Scientist: The target is a recombinase zinc beta ribbon domain-containing protein from Bacillota. The site is a helix and the loop leading into it, and the binder is a 93-residue minibinder.

Target sequence: MSPVQCFGCGLVAQDEIGGKRCLALKRIVGNNDRNQYWSCYYYLPVIVEDKPLTAFEHLLLKQAEIDRKK

Starting binder: SSRREARRALRRLIRVARERLRGGANRRAIRRVERAISRLERRLRNDKRAVRRIIIKLLRALQSPEFRGVNRADVIAVMKALLNLRLAVRASQ

The two are predicted to dock like this:
Amino acid sequence: MSPVQCFGCGLVAQDEIGGKRCLALKRIVGNNDRNQYWSCYYYLPVIVEDKPLTAFEHLLLKQAEIDRKK
Amino acid sequence: SSRREARRALRRLIRVARERLRGGANRRAIRRVERAISRLERRLRNDKRAVRRIIIKLLRALQSPEFRGVNRADVIAVMKALLNLRLAVRASQ
Repeated sequence: MSPVQCFGCGLVAQDEIGGKRCLALKRIVGNNDRNQYWSCYYYLPVIVEDKPLTAFEHLLLKQAEIDRKK
Repeated sequence: SSRREARRALRRLIRVARERLRGGANRRAIRRVERAISRLERRLRNDKRAVRRIIIKLLRALQSPEFRGVNRADVIAVMKALLNLRLAVRASQ
């Protein structure tokens, strides 16, 4: 599993005041995460077709992916 | 994943959409979803980019005010079926 950054992850939602929260791990993504690389089971790169998927849509996609792997 | 897996995922989507959306959405919204699913069916073999675009448009339609009357768990079930189809389509090529 390759190291990834939270700042490039599609599951990170931005709140009303610009704060970032990972919907999978339910944790704040802050400045301490800016240049941190780590192994994350839930990571998804941001998926863009015509527009980026929302963080909630990424969460549902990850859930479907996990369910397929059993 | 094979073309068979994508077809199986599409059939599941059709079943889930019929079962879950029947009771709550207005008829215009339901017919729009049905027409989009028909387009997915026609395009599945030959135009995977179009299929992915239709999936995204359906995801957004399901989250619109037109579907506020539908139970949220039922909307989510249809969205998951759409995303499962997207996984099957991406994996096939």

What does that site offer?

Colleague: The target's loop carries Glu49, Asp50 and Leu53. Its helix mixes hydrophobic Phe56, Leu60 and Leu61 with charged Glu57, Glu65 and Arg68. All structures and shifts in binding here are computed, not measured.

Scientist: The starting binder is our reference until a variant beats it. What does Arg60Lys do?

Colleague: Predicted binding is reduced. Arg60, in the binder's third helix, forms a salt bridge with target Glu57 and a hydrogen bond to the Pro52 backbone, despite the like charge of Lys51 nearby. The variant has no reliable placement, but shorter lysine may be unable to reach both partners.

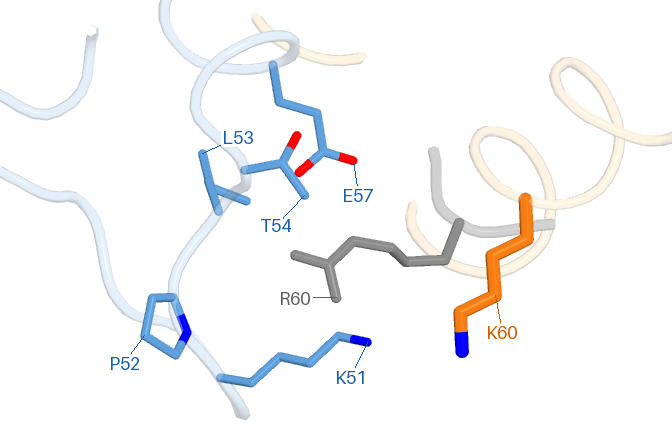
Arg60Lys, with the old side chain gray, the new one orange, and target residues including Lys51, Pro52 and Glu57 blue. Each close-up shows one of several predicted models, with close polar atoms joined by dashes; the text follows the consensus of the predictions, so the two can differ.

Scientist: And Gln63Ser in the binder?

Colleague: It is a poorer predicted binder, with an uncertain pose. Binder Gln63 hydrogen-bonds to target Glu57, and serine is probably too short to do so.

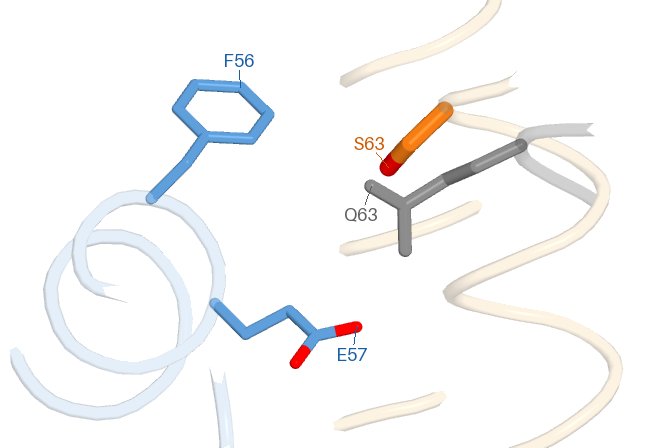
Gln63Ser beside target Phe56 and Glu57.

Scientist: What about Leu87Ile, in the fourth helix?

Colleague: Predicted affinity is higher, and this becomes the reference. Both side chains lie against target Leu61, Ala64, Glu65 and Arg68, while binder Arg52 loses its packing with target Glu49. The contacts don't explain the gain, though isoleucine's branching may fit better.

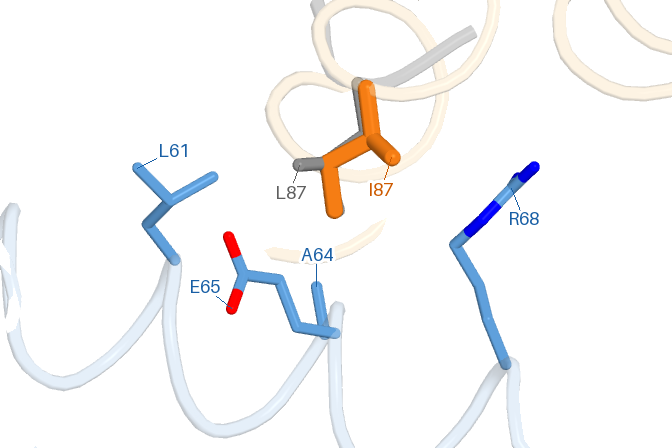
Leu87Ile with target Leu61, Ala64, Glu65 and Arg68.

Scientist: How does Gln63Asn fare?

Colleague: Predicted binding is sharply reduced, and no dependable complex emerges. Asparagine keeps the amide but is one carbon shorter, so, like serine, it may fall short of target Glu57.

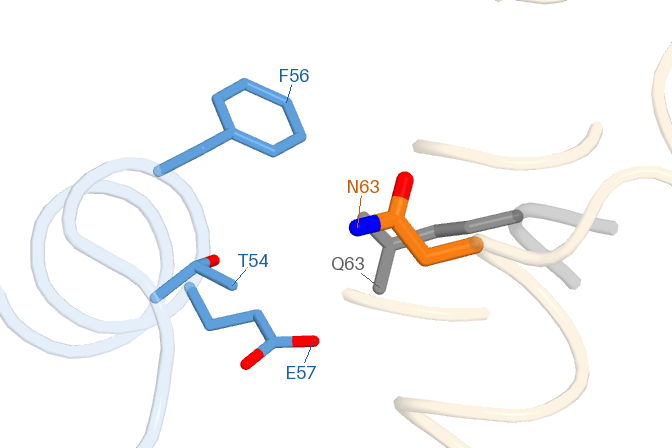
Gln63Asn near target Thr54, Phe56 and Glu57.

Scientist: What happens with Ile56His/Ile76Leu/Asn84Trp?

Colleague: That is a much poorer predicted binder. In the reference, binder Ile56 rests on target Glu49, Ile76 on target Phe56, and Asn84 both touches and hydrogen-bonds to target Arg68. The variant cannot be placed with confidence, and no single change can be blamed.

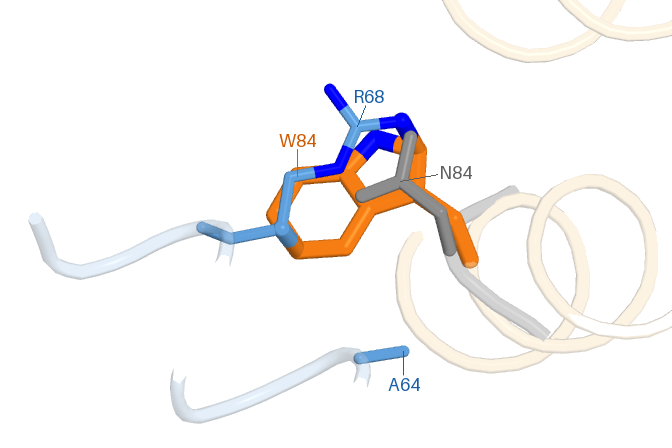
Asn84Trp with target Ala64 and Arg68.

Scientist: And Glu5Tyr, in the first helix?

Colleague: Predicted affinity is lower. Binder Glu5 makes a salt bridge with target Arg68, which neutral tyrosine only grazes. Binder Asn84 also loses its hold on that arginine, suggesting that the glutamate helps position it.

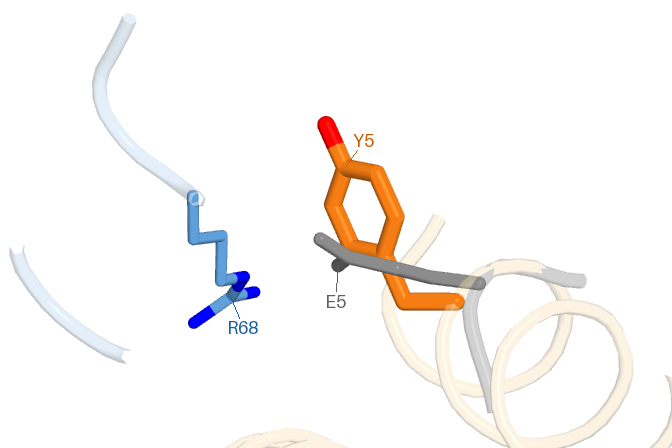
Glu5Tyr beside target Arg68.

Scientist: What does Leu59Phe give?

Colleague: Much lower predicted affinity. Binder Leu59, in the third helix, sits against target Glu57. An aromatic ring may crowd that spot, though the variant's pose is too uncertain to tell.

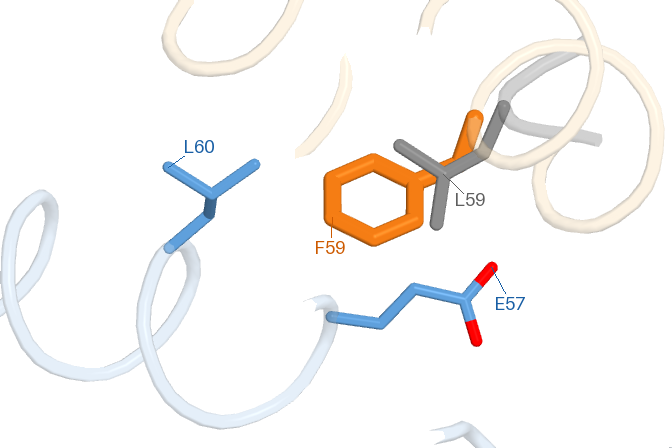
Leu59Phe near target Glu57 and Leu60.

Scientist: How about Asn84Arg?

Colleague: Predicted binding is essentially unchanged, so the reference keeps Asn84. The hydrogen bond and packing with target Arg68 give way to glancing contacts with Ala64, Asp67 and Arg68. That hydrogen bond therefore seems dispensable.

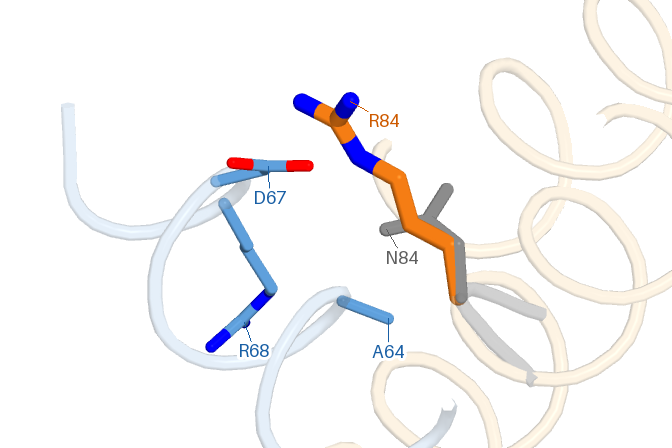
Asn84Arg with target Ala64, Asp67 and Arg68.

Scientist: What does Leu83Phe give?

Colleague: A better predicted binder, which becomes the reference. Leu83, in the binder's fourth helix, contacts target Leu60 and Leu61. Phenylalanine keeps both and also reaches Leu53 and Glu57. Covering more of this largely hydrophobic patch plausibly outweighs the loss of binder Arg60's hydrogen bond to the target's Pro52 backbone.

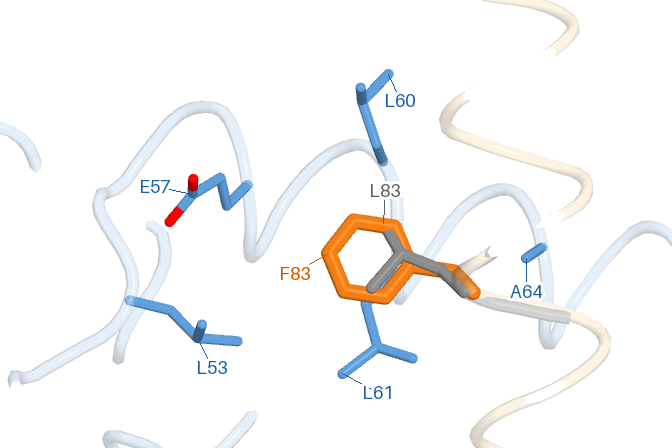
Leu83Phe among target Leu53, Glu57, Leu60 and Leu61.

Scientist: And Ala88Pro?

Colleague: Predicted binding is greatly reduced, with no trustworthy pose. Binder Ala88 only brushes target Arg68, so the likelier problem is the backbone: proline lacks the amide hydrogen a helix needs and could distort the fourth helix beside Ile87.

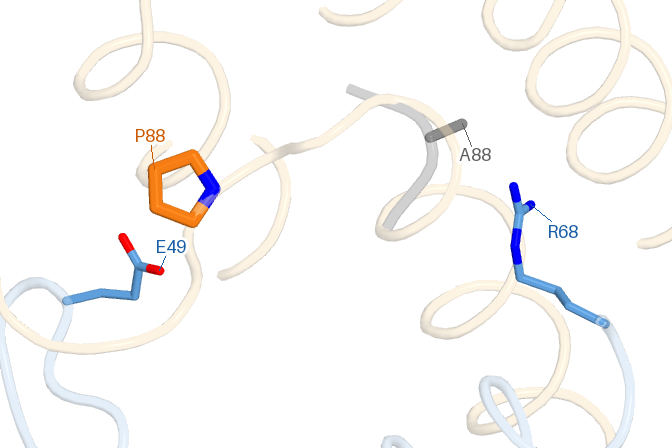
Ala88Pro laid onto the reference pose, with target Glu49 and Arg68.

Scientist: What about Leu59Tyr/Gln63Ser/Phe83Tyr?

Colleague: Predicted affinity is far lower, and the binder's placement is unresolved. All three original residues meet target Glu57, though Leu59 now does so only faintly. Gln63Ser was already unfavorable alone, but the effects of the two tyrosines cannot be separated from it.

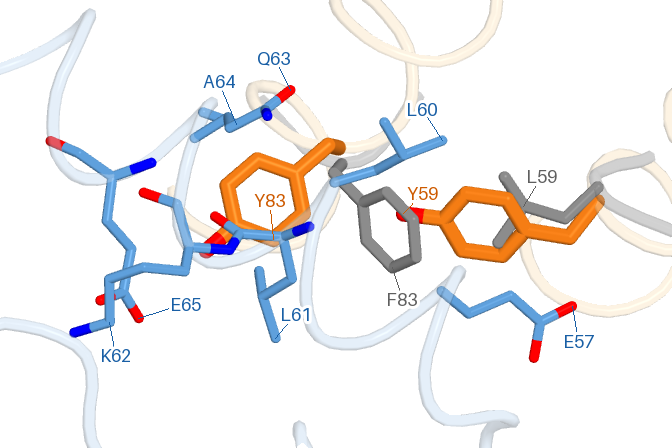
Phe83Tyr and Leu59Tyr overlaid on the reference pose, with target residues including Glu57, Leu60 and Leu61.

Scientist: How does Arg60Lys fare on the present reference?

Colleague: It is a far poorer predicted binder, again without a reliable pose. Here binder Arg60 retains its salt bridge to target Glu57. Lysine has now lost in two backgrounds, which suggests that arginine's reach and forked tip matter beyond its charge.

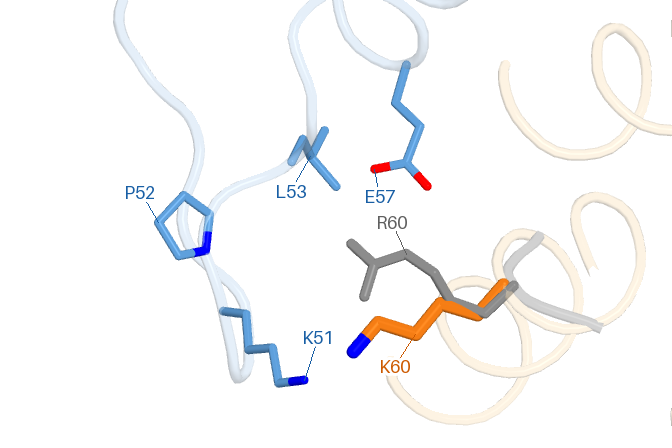
Arg60Lys superimposed on the reference pose, near target Lys51, Pro52, Leu53 and Glu57.

Scientist: And Arg60Leu/Lys80Ile/Ile87Phe?

Colleague: Predicted binding is strongly reduced. The changes remove the charge that pairs with target Glu57, remove the amine of binder Lys80 that hydrogen-bonds to target Gln63, and enlarge the side chain facing target Ala64. Any of these could hurt, and the new arrangement is uncertain.

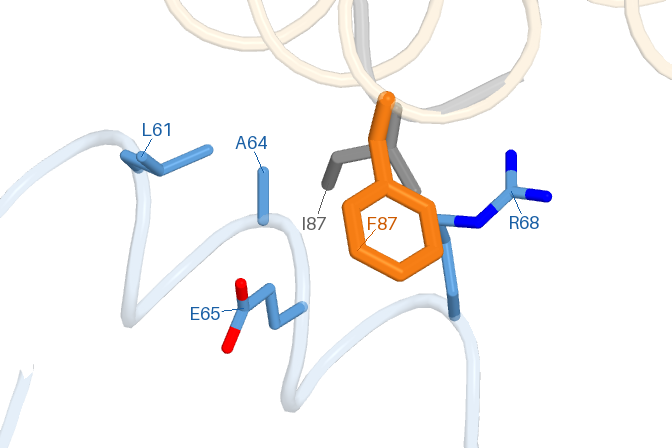
Ile87Phe laid onto the reference pose, with target Leu61, Ala64, Glu65 and Arg68.

Scientist: What happens with Ile56Asn?

Colleague: Predicted affinity is much lower. Binder Ile56 leans on Glu49 in the target's loop. No convincing pose is found, but a small polar amide probably covers glutamate's carbon stem less well than isoleucine does.

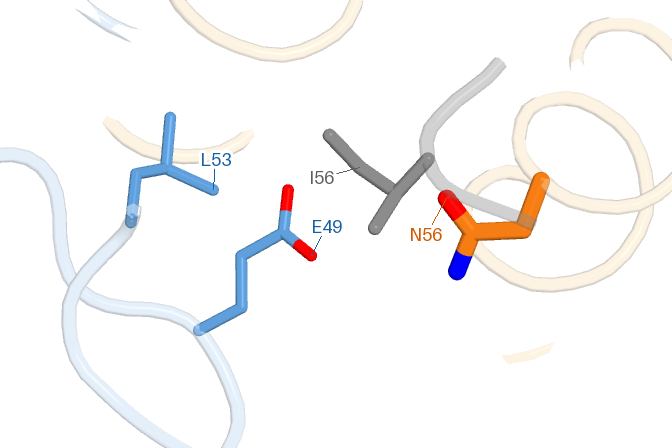
Ile56Asn beside target Glu49 and Leu53.

Scientist: How about Ile76Phe?

Colleague: A much poorer predicted binder results. Old and new side chains both pack against target Phe56, so the contacts leave this unexplained. The ring may be too bulky for this part of the fourth helix.

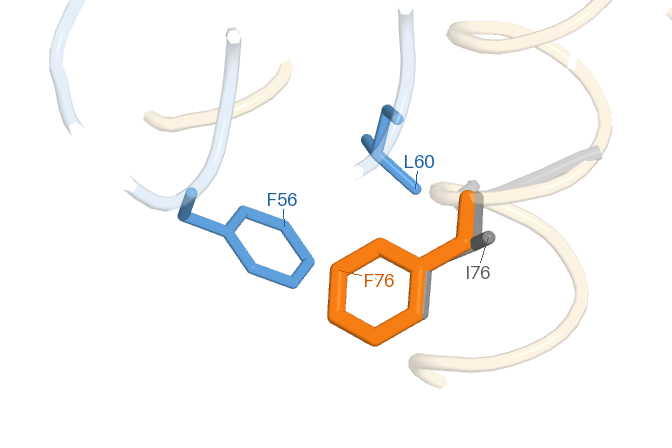
Ile76Phe near target Phe56 and Leu60.

Scientist: And Glu34Asp/Leu59Val/Arg86Tyr?

Colleague: Predicted binding is improved, and all three changes enter the reference. Binder position 34, in the second helix, has no lasting target contact either way. Val59 packs against target Glu57, which leucine only skimmed. Tyr86 trades arginine's salt bridge with target Glu49 for a hydrogen bond, and lies against both Glu49 and Leu61.

Scientist: Does anything shift around them?

Colleague: Binder Arg52 regains its packing with target Glu49, binder Arg53 pairs with target Asp50, and binder Arg60 recovers its bond to the target's Pro52 backbone. Binder Lys80 loses its hydrogen bond to target Gln63. Tyrosine seems suited to a spot where polar and hydrophobic surfaces meet, but the credit belongs to the set.

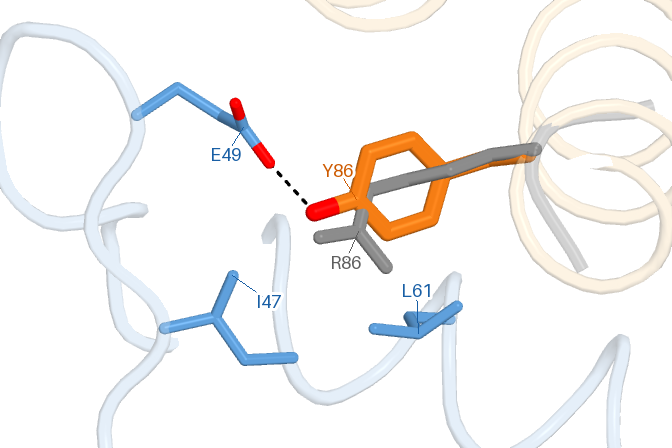
Arg86Tyr with target Ile47, Glu49 and Leu61.

Scientist: What does Ile87Val do?

Colleague: It lowers predicted affinity. Valine, one carbon smaller, keeps target Leu61, Glu65 and Arg68 but loses Ala64, so it probably underfills the space. Also gone are binder Arg52's packing with target Glu49, binder Lys80's salt bridge to target Asp67, and binder Asn84's backbone hydrogen bond to target Arg68.

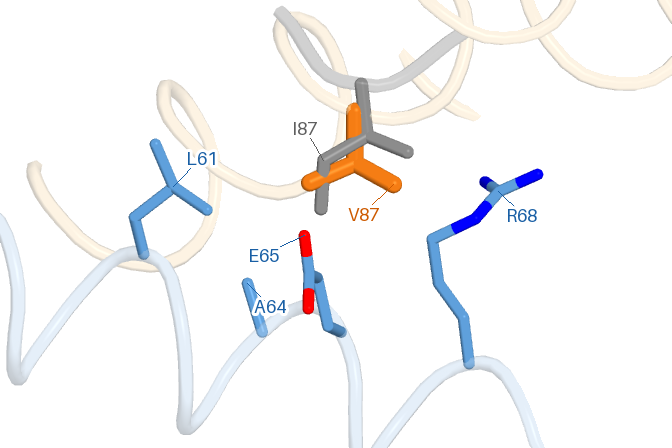
Ile87Val with target Leu61, Ala64, Glu65 and Arg68.

Scientist: What about Lys80Asp/Tyr86Phe/Ala88Pro?

Colleague: Predicted binding is severely reduced, and the pose is doubtful. Aspartate puts a negative charge where lysine paired with target Asp67, and phenylalanine lacks the hydroxyl that bonded to target Glu49. The proline was very damaging alone, however, so the other two cannot be judged.

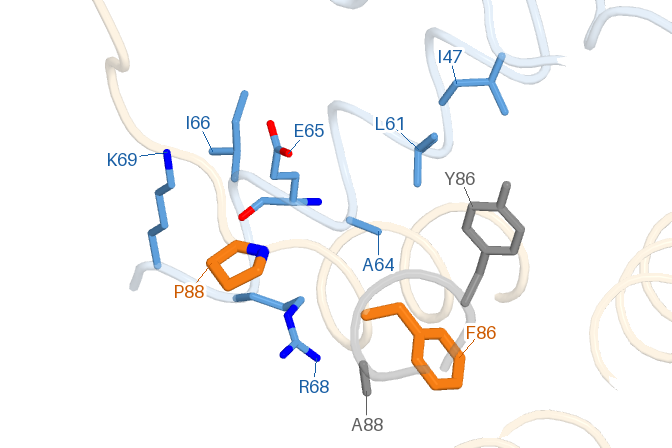
Tyr86Phe and Ala88Pro overlaid on the reference pose, with target residues including Ile47, Leu61 and Arg68.

Scientist: And Ala88Val?

Colleague: Predicted affinity is about the same, and the reference keeps alanine. Either residue makes only slight contact with target Arg68. Binder Met79 gains packing with target Phe56 while binder Asn84 loses its backbone bond to target Arg68. Tolerance of valine supports the idea that proline's cost lies in the backbone.

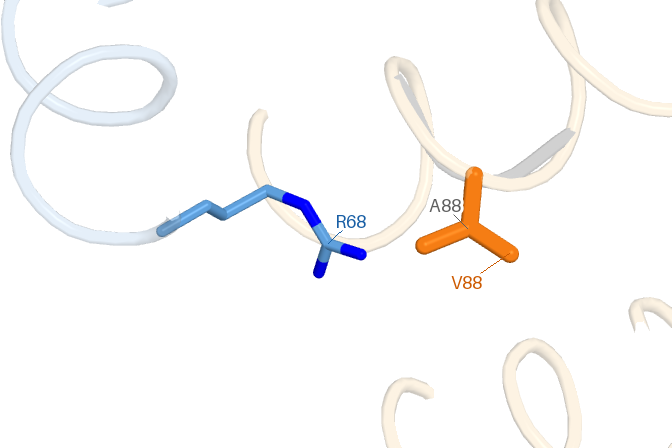
Ala88Val beside target Arg68.

Scientist: Which design is best overall?

Colleague: The one carrying Glu34Asp/Leu59Val/Leu83Phe/Arg86Tyr/Leu87Ile. It is a far better predicted binder than the start, with a confidently modelled interface.

Final binder: SSRREARRALRRLIRVARERLRGGANRRAIRRVDRAISRLERRLRNDKRAVRRIIIKLVRALQSPEFRGVNRADVIAVMKALFNLYIAVRASQ

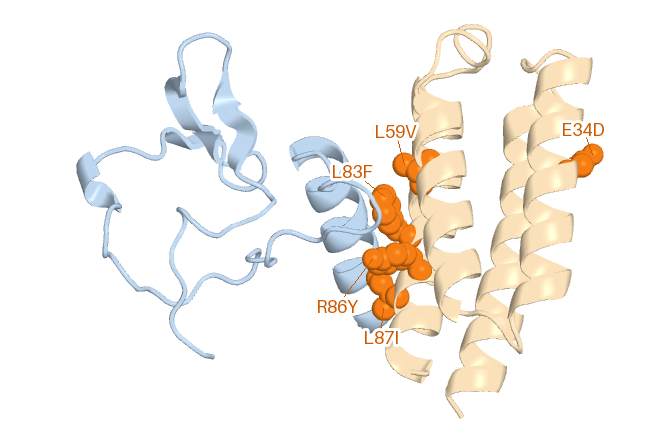
The final complex, with the target pale blue, the binder pale orange, and side chains that differ from the start as orange spheres.

Scientist: So what does this target want from a binder?

Colleague: The predictions favor closely fitted hydrophobic side chains on the binder's fourth helix. Phe83 spans target Leu53, Leu60 and Leu61, with binder Met79 and Lys80 also covering Leu60. At binder position 87, facing target Leu61 and Ala64, isoleucine does better than leucine or valine.

Around that core, they favor polar partners with enough reach: binder Arg60 and Gln63 for target Glu57, and binder Glu5 for target Arg68. The target's acidic loop is met by binder Arg52, Arg53, Ile56 and Tyr86, though the tyrosine, like Val59, is supported only as part of a combination. Binder positions 84 and 88 allow some variation.

The predictions argue against shortening binder Arg60 or Gln63, swapping Glu5 for tyrosine or Ile56 for asparagine, and placing phenylalanine at 59 or 76 or proline at 88.